# Side-chain replacements in a nanobody designed against an Acidimicrobiaceae cyclase

The surface covered by the nanobody lay mainly on β-strands of its target, a cyclase from an Acidimicrobiaceae bacterium, and mixed charged side chains with aliphatic and aromatic ones. All structures and binding effects described here were computed and would need to be confirmed by experiment.

Target sequence: MVQRATQSIVVAAAPSAVYSVVVDFDRYCDWVSDLKRIEVIERDDDGRALEVAFRAAAFGRSTKYALRYDYSQAPESLSWHQTWGDVTETMNGSYRFTGSLEVTTIVTYDLEVALAVPVPQFIQARASSRIQRHALVELKTRVEALS

Starting nanobody sequence: DVQLVESGGGLVQAGGSLRLSCAASGFSFDFRSMYWGRQAPGKGREWVSGIKPHGVPIAYASSVKGRFTISRDNAKNTLYLQMNNLKPEDTALYYCVKKRSGGSPSPDLSDEYNYWGQGTQVTVSS

Predicted structure:
């Protein structure tokens, strides 16, 4: 069963500052508390991370997955789809960055998740919502600390 | 540097079994899909099987399905191929393959960005 949700957070920084943190995958373990390992496993011709593998705590256990990124709408938006995952069948999403050039950004996070094994929908929805909110709060904290 | 070292090949009679191993180093093995390919004498390279980083097989070539089993041990950075009920047409040089990207398996093994081992010879006598 696919769970889809959208959440937003206001970050006290310009959209370019938020985008810069989102694409700085080499630093993710410094601020993403549930992330254990990250590795860029493929780069595009411009050197941007095209496919990234993660090991994280999620869904009540350690999980590994890889996301393939689409930069066609960058820097206003960044989207991805899962190429493989041990717990998830689907983990697709996007960030959209809207706001003033110098003051604030609304970060809108769309997430689509399907687990590889059936679980009650209320458990899946609650876990997905918590992961999504936690990610937004940590991004806000990181970006604002760098300002 | 990526290194892939195959072993376990040999001469076996038809109907027999062999287990191939590939020792991998120079990359994060547990984050990458791994593959077996083979090349029979006078023929092009053939995709045999692939396996996802967490140990789920991707697919098998129709010619080996039901007879071969791909597996991996991420703690040992080792890829395996259990080959049962071997036939003379399975005679080939067998290669461990790491693709450039972590995506789905591809039947095109001629991509210059794939990493290939040196191969281990399997010879099945009738």
């Amino acid at each position: 069963m696919v769970q889809r949700a959208t959440q937003s957070i206001v970050v006290a920084a310009a959209p370019s500052a938020v985008y810069s943190v989102v694409v700085d995958f080499d630093r993710y373990c410094d601020w993403v508390s549930d992330l254990k390992r990250i590795e860029v496993i493929e780069r595009d011709d411009d050197g941007r991370a095209l496919e990234v593998a993660f090991r994280a705590a999620a869904f009540g256990r350690s999980t590994k997955y890889a996301l393939r990124y689409d930069y066609s709408q960058a820097p206003e938006s960044l989207s991805w789809h899962q190429t493989w995952g041990d717990v998830t069948e689907t983990m697709n999403g996007s960030y959209r960055f809207t706001g003033s050039l110098e003051v604030t950004t609304i970060v809108t996070y769309d997430l689509e998740v399907a687990l590889a094994v059936p679980v009650p929908q209320f458990i899946q929805a609650r876990a997905s919502s918590r992961i999504q909110r936690h990610a937004l709060v940590e991004l806000k904290t990181r970006v604002e600390a760098l300002s | 540097d990526v290194q892939l070292v195959e072993s376990g090949g040999g001469l076996v009679q038809a109907g027999g079994s062999l287990r191939l191993s590939c020792a991998a180093s120079g990359f994060s093995f547990d984050f990458r899909s791994m593959y077996w390919g083979r090349q029979a004498p006078g023929k092009g390279r053939e995709w045999v099987s692939g396996i996802k980083p967490h140990g789920v097989p991707i697919a098998y070539a129709s010619s080996v399905k039901g007879r071969f089993t791909i597996s991996r041990d991420n703690a040992k950075n080792t890829l395996y191929l259990q080959m049962n009920n071997l036939k003379p047409e399975d005679t080939a040089l067998y290669y461990c393959v790491k693709k450039r990207s972590g995506g789905s398996p591809s039947p095109d093994l001629s991509d210059e960005y794939n990493y290939w081992g040196q191969g281990t010879q399997v010879t099945v006598s009738s």

Residues were numbered sequentially along each chain, not by an antibody scheme. In the starting model, the nanobody's CDR1 loop covered the region around target R37, E39 and K64, while CDR2 lay against target W84 and D86. Each mutant was made from, and compared with, the best nanobody obtained up to that point, termed the template.

## P53T

P53 in CDR2, which rested against target W84, was replaced by threonine. In the P53T mutant, predicted recognition of the target was far poorer than in the template. No reliable binding geometry emerged, and proline was retained. Its ring probably both shaped the loop and offered a nonpolar face to the indole.

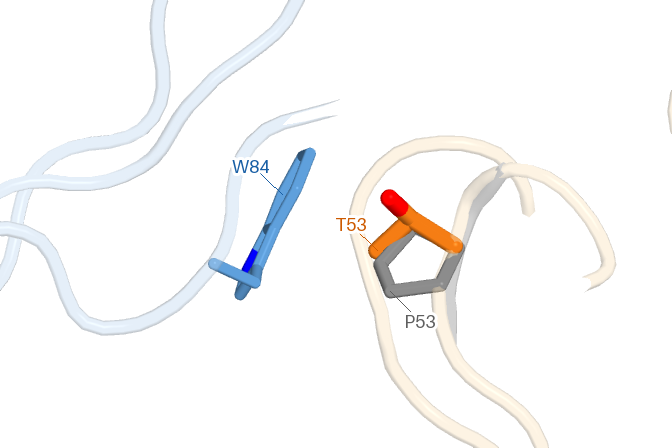
P53T overlaid on the template's pose near target W84, with the old side chain in gray, the new one in orange and the target in blue. Only one of the repeated predictions is pictured each time, with dashes for its possible hydrogen bonds; only those that persist from model to model count as bonds in the text.

## F31A

F31 in CDR1 lay against target R37, E39, A53, F54 and K64, and was shortened to alanine. For the modelled complex, F31A was a strongly affinity-reducing change. The mutant could not be placed with confidence and was dropped. A methyl group presumably left most of the space beneath the former ring unfilled.

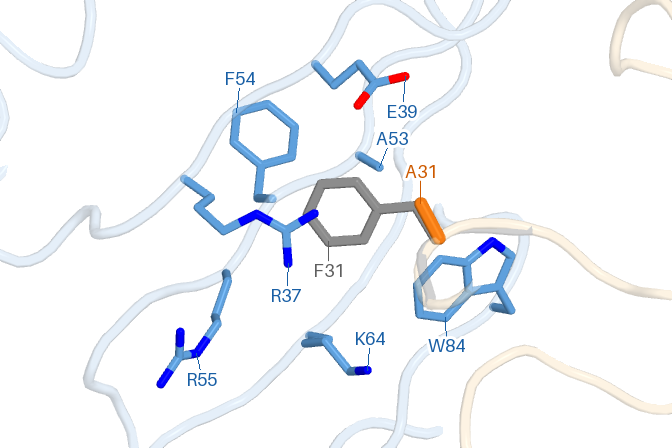
F31A overlaid on the template's pose among target R37, E39, A53, F54 and K64.

## G102Y

G102 in CDR3, which only grazed target I41 and E51, was replaced by tyrosine. Taken on its own, G102Y was predicted to disfavor binding strongly. The bound arrangement became uncertain, and glycine was kept. A large ring may have prevented this stretch of backbone from approaching the target.

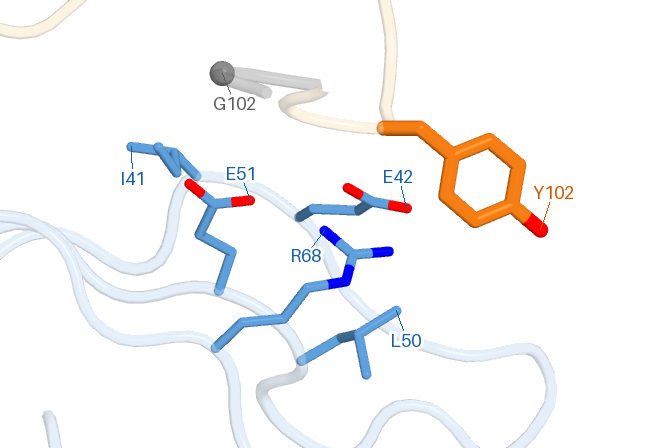
G102Y overlaid on the template's pose near target I41, E42, L50, E51 and R68.

## H54N

H54 in CDR2, in contact with target D86, was replaced by asparagine. In the H54N mutant, computed recognition of the target was improved over the template. N54 lay against target W84 and hydrogen-bonded to the backbone of target G85, suggesting that a compact amide fitted this strand better than the imidazole. This mutant became the template.

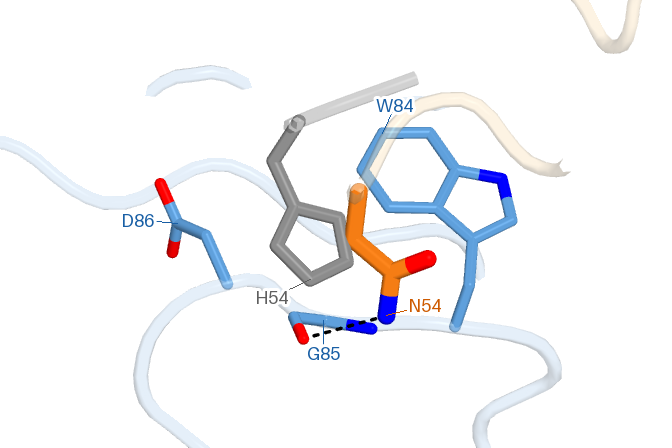
H54N with target W84, G85 and D86.

## P53G

P53, the proline against target W84, was changed to glycine in the new template. For the nanobody in complex with the target, P53G was predicted to reduce affinity greatly. No dependable complex was obtained, and the replacement was discarded. Glycine probably cost both the ring contact and the stiffness of the loop.

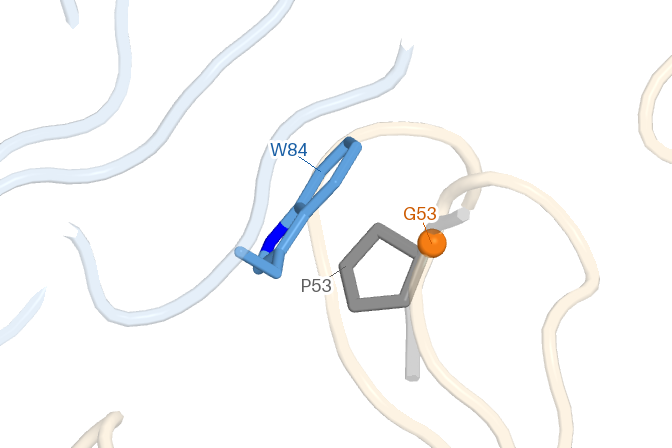
P53G with target W84.

## S28Y

S28 in CDR1, hydrogen-bonded to target E39, was replaced by tyrosine. On its own, S28Y appeared to disfavor binding strongly in the calculations. The mutant had no well-defined position on the target, and the template was unchanged. Losing the serine's hydrogen bond may have mattered in this sequence context, although no reliable contacts were available to confirm it.

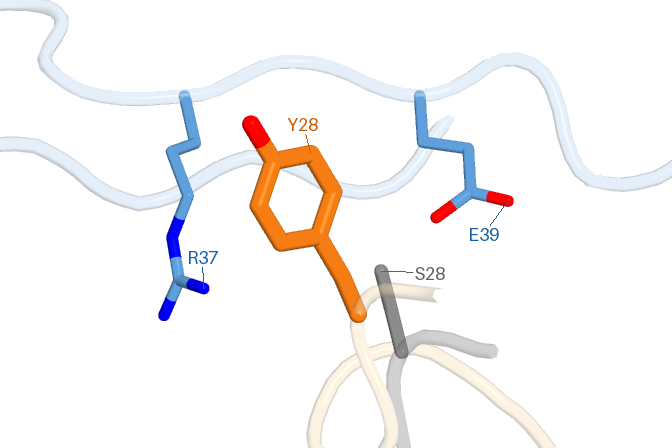
S28Y with target R37 and E39.

## N54Y

N54, which contacted target W84 and bonded to the backbone of target G85, was replaced by tyrosine. Predicted recognition of the target was far poorer in this mutant than in the template. Y54 kept the hydrogen bond and lay against target W84, G85 and D86, but the nanobody shifted on the target. The larger ring was probably accommodated at the expense of the overall fit, and asparagine was retained.

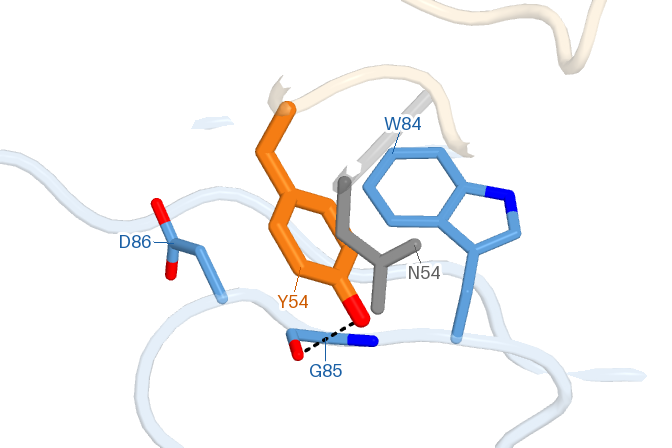
N54Y with target W84, G85 and D86.

## D30G

D30 in CDR1, which formed salt bridges with target R37 and K64, was replaced by glycine. For the modelled complex, this was a sharply affinity-reducing change. The mutant lacked a credible binding mode and was set aside. Removing the carboxylate likely deprived these basic target side chains of a charge partner.

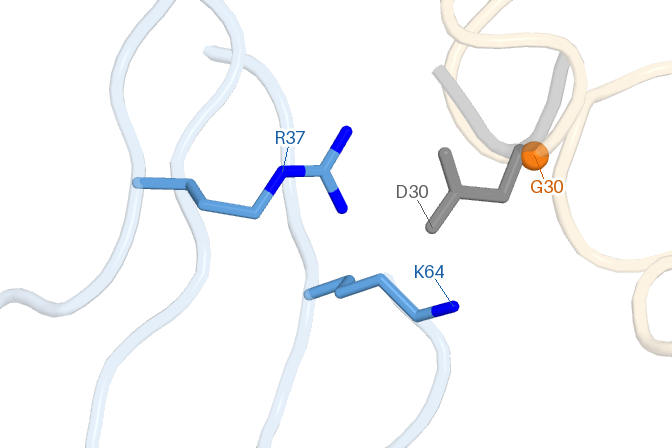
D30G overlaid on the template's pose near target R37 and K64.

## G103S

G103 in CDR3, in marginal contact with target I41, was replaced by serine. Taken alone, G103S appeared roughly binding-neutral in the prediction. S103 formed a hydrogen bond to target E51, whose benefit may have been offset by the cost of stripping water from both groups. The replacement was not carried forward.

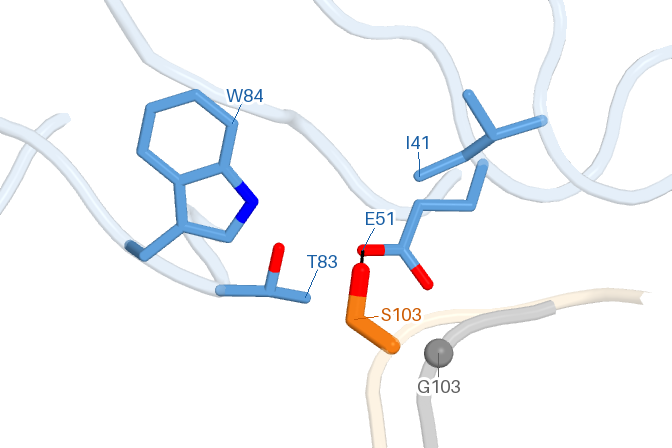
G103S with target I41, E51, T83 and W84.

## R32Y

R32 in CDR1 formed a salt bridge with target E39 and lay against target I41; it was replaced by tyrosine. In the R32Y mutant, predicted recognition was about equal to that of the template. Y32 hydrogen-bonded to target E39 and preserved the contact with target I41, implying that a positive charge was dispensable here. The template kept arginine.

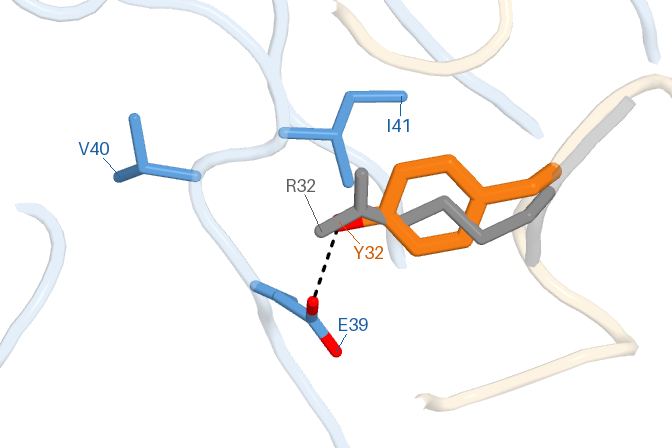
R32Y with target E39, V40 and I41.

## F31Y/R32Y/G102S

This mutant combined F31Y, R32Y and G102S. In the template, F31 contacted target R37, E39, A53, F54, R55, K64 and W84, R32 engaged target E39 and I41, and G102 shared a backbone hydrogen bond with target I41. For the complex, the combination was computed to be strongly affinity-reducing, and it was discarded.

Y31 gained a hydrogen bond to target R37 but lost contact with target F54, R55 and K64. Y32 behaved as before, while S102 lost the backbone bond and only brushed target E42 and R68. Because R32Y alone had been neutral, suspicion fell on positions 31 and 102, whose effects could not be separated.

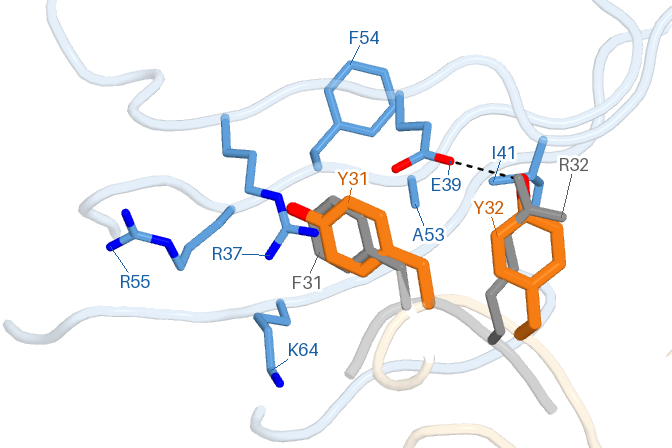
F31Y and R32Y with target R37, E39, I41, A53, F54, R55 and K64.

## D30N

D30, the partner of target R37 and K64, was replaced by its uncharged counterpart, asparagine. By itself, D30N was predicted to disfavor binding strongly. No trustworthy placement was found, and aspartate stayed. Since asparagine nearly preserves the shape of aspartate, this result and D30G together pointed to charge as the important property.

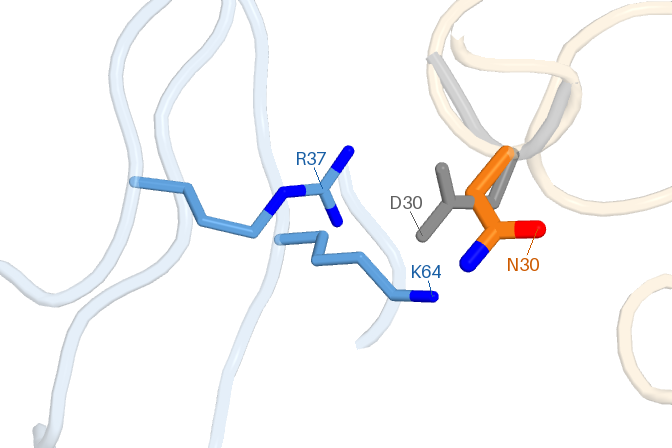
D30N overlaid on the template's pose near target R37 and K64.

## P53S

P53, lying against target W84, was replaced by serine. In the P53S mutant, modelled recognition was much poorer than in the template, which was retained. The orientation on the target was unresolved. Like threonine and glycine, serine apparently could not reproduce the proline's ring contact or backbone restraint.

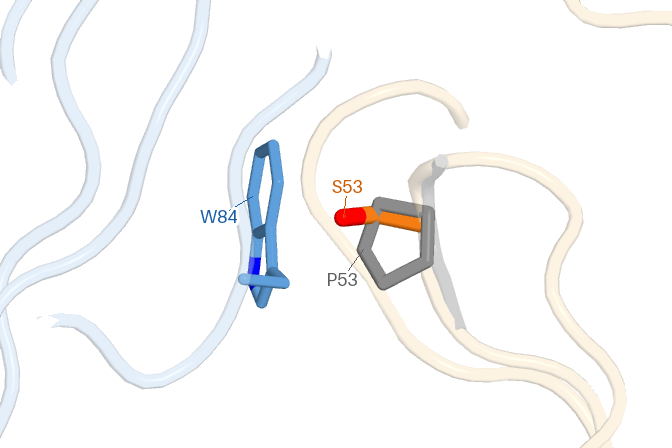
P53S overlaid on the template's pose near target W84.

## S28Y/R32Y/G103Y

Tyrosine was introduced at positions 28, 32 and 103 together. Previously, S28 had hydrogen-bonded to target E39, R32 had engaged target E39 and I41, and G103 had skimmed target I41. For the modelled complex, the combination was an affinity-enhancing change, and the mutant became the template.

Y28 lay against target R37, Y32 bonded to target E39 while contacting target I41, and Y103 lightly touched target E42. Elsewhere, nanobody K52 gained a hydrogen bond to the backbone of target T83 and a contact with target W84. Nanobody D30 lost its salt bridge to target R37 but settled against target K64. S28Y alone had been strongly unfavorable and R32Y neutral, so the replacements may have acted jointly by adjusting the fit. G103Y was not examined alone, and no single replacement could be credited.

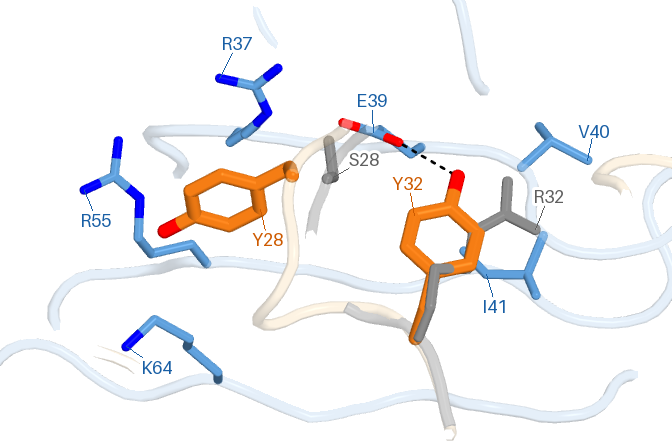
S28Y and R32Y with target R37, E39, V40, I41, R55 and K64.

## P107G

P107 in CDR3, which made no persistent contact with the target, was replaced by glycine. Taken on its own, P107G appeared to favor binding in the prediction, and it entered the template. G107 also lacked a lasting contact, but nanobody G102 gained a backbone-to-backbone hydrogen bond with target R43, and Y103 came to rest on target D45. Nanobody K52 lost its contact with target W84. The effect was probably indirect, with a more flexible CDR3 settling along the target strand.

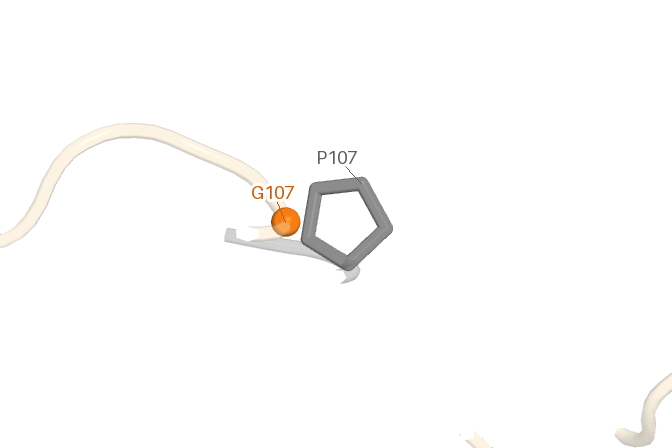
P107G, with no target residue near enough to be drawn.

## F31L

F31, now in contact with target R37, I38, E39, A53, F54, R55 and K64, was replaced by leucine. In the F31L mutant, predicted recognition was far poorer than in the template. No convincing complex resulted, and phenylalanine was kept. Hydrophobicity alone seemed insufficient, perhaps because a branched side chain could not cover the same surface as a flat ring.

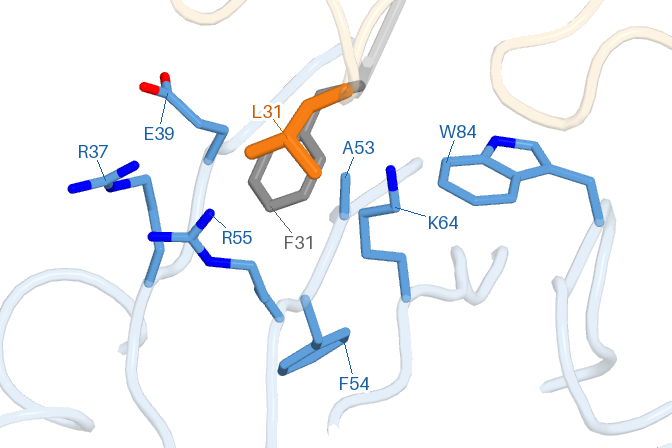
F31L overlaid on the template's pose among target R37, E39, A53, F54, R55 and K64.

## S28Y/R32Y/H54N/G103Y/P107G

The best design overall carried S28Y/R32Y/H54N/G103Y/P107G. It was predicted to bind far better than the starting nanobody, and its interface was modelled with confidence.

Final nanobody sequence: DVQLVESGGGLVQAGGSLRLSCAASGFYFDFYSMYWGRQAPGKGREWVSGIKPNGVPIAYASSVKGRFTISRDNAKNTLYLQMNNLKPEDTALYYCVKKRSGYSPSGDLSDEYNYWGQGTQVTVSS

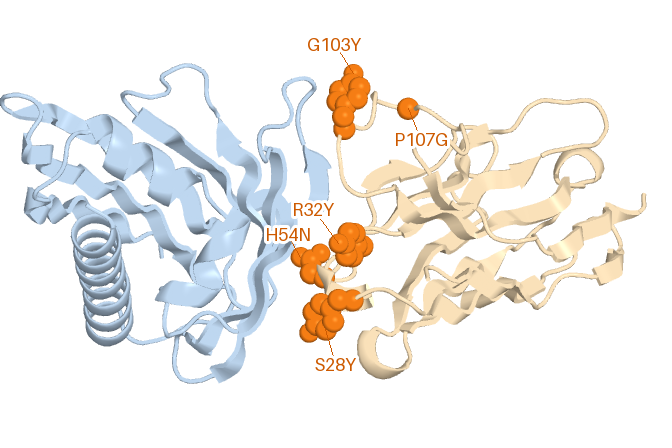
The whole final complex, with the target in pale blue, the nanobody in pale orange and the side chains that differ from the start as orange spheres.

In CDR1, the predictions favored phenylalanine at position 31, spread over the patch around target A53 and F54, and a negatively charged aspartate at 30, paired with target K64. Position 32 accepted arginine or tyrosine, each able to bond to target E39 while covering target I41. Tyrosine at 28, which in the final model lay on target R37 and hydrogen-bonded to target R55, was favored only alongside Y32 and Y103.

In CDR2, the predictions favored proline at 53 and a compact asparagine at 54 against target W84, with nanobody K52 and N54 bonding to the backbone of target T83 and G85, respectively. In CDR3, they favored glycine at 102 and 107, with the G102 backbone bonded to target R43 and Y103 resting on target D44 and D45. The changes to avoid, on this computed evidence, were shrinking the ring at 31, removing the charge at 30, replacing the proline at 53, and placing a bulky tyrosine at 54 or 102.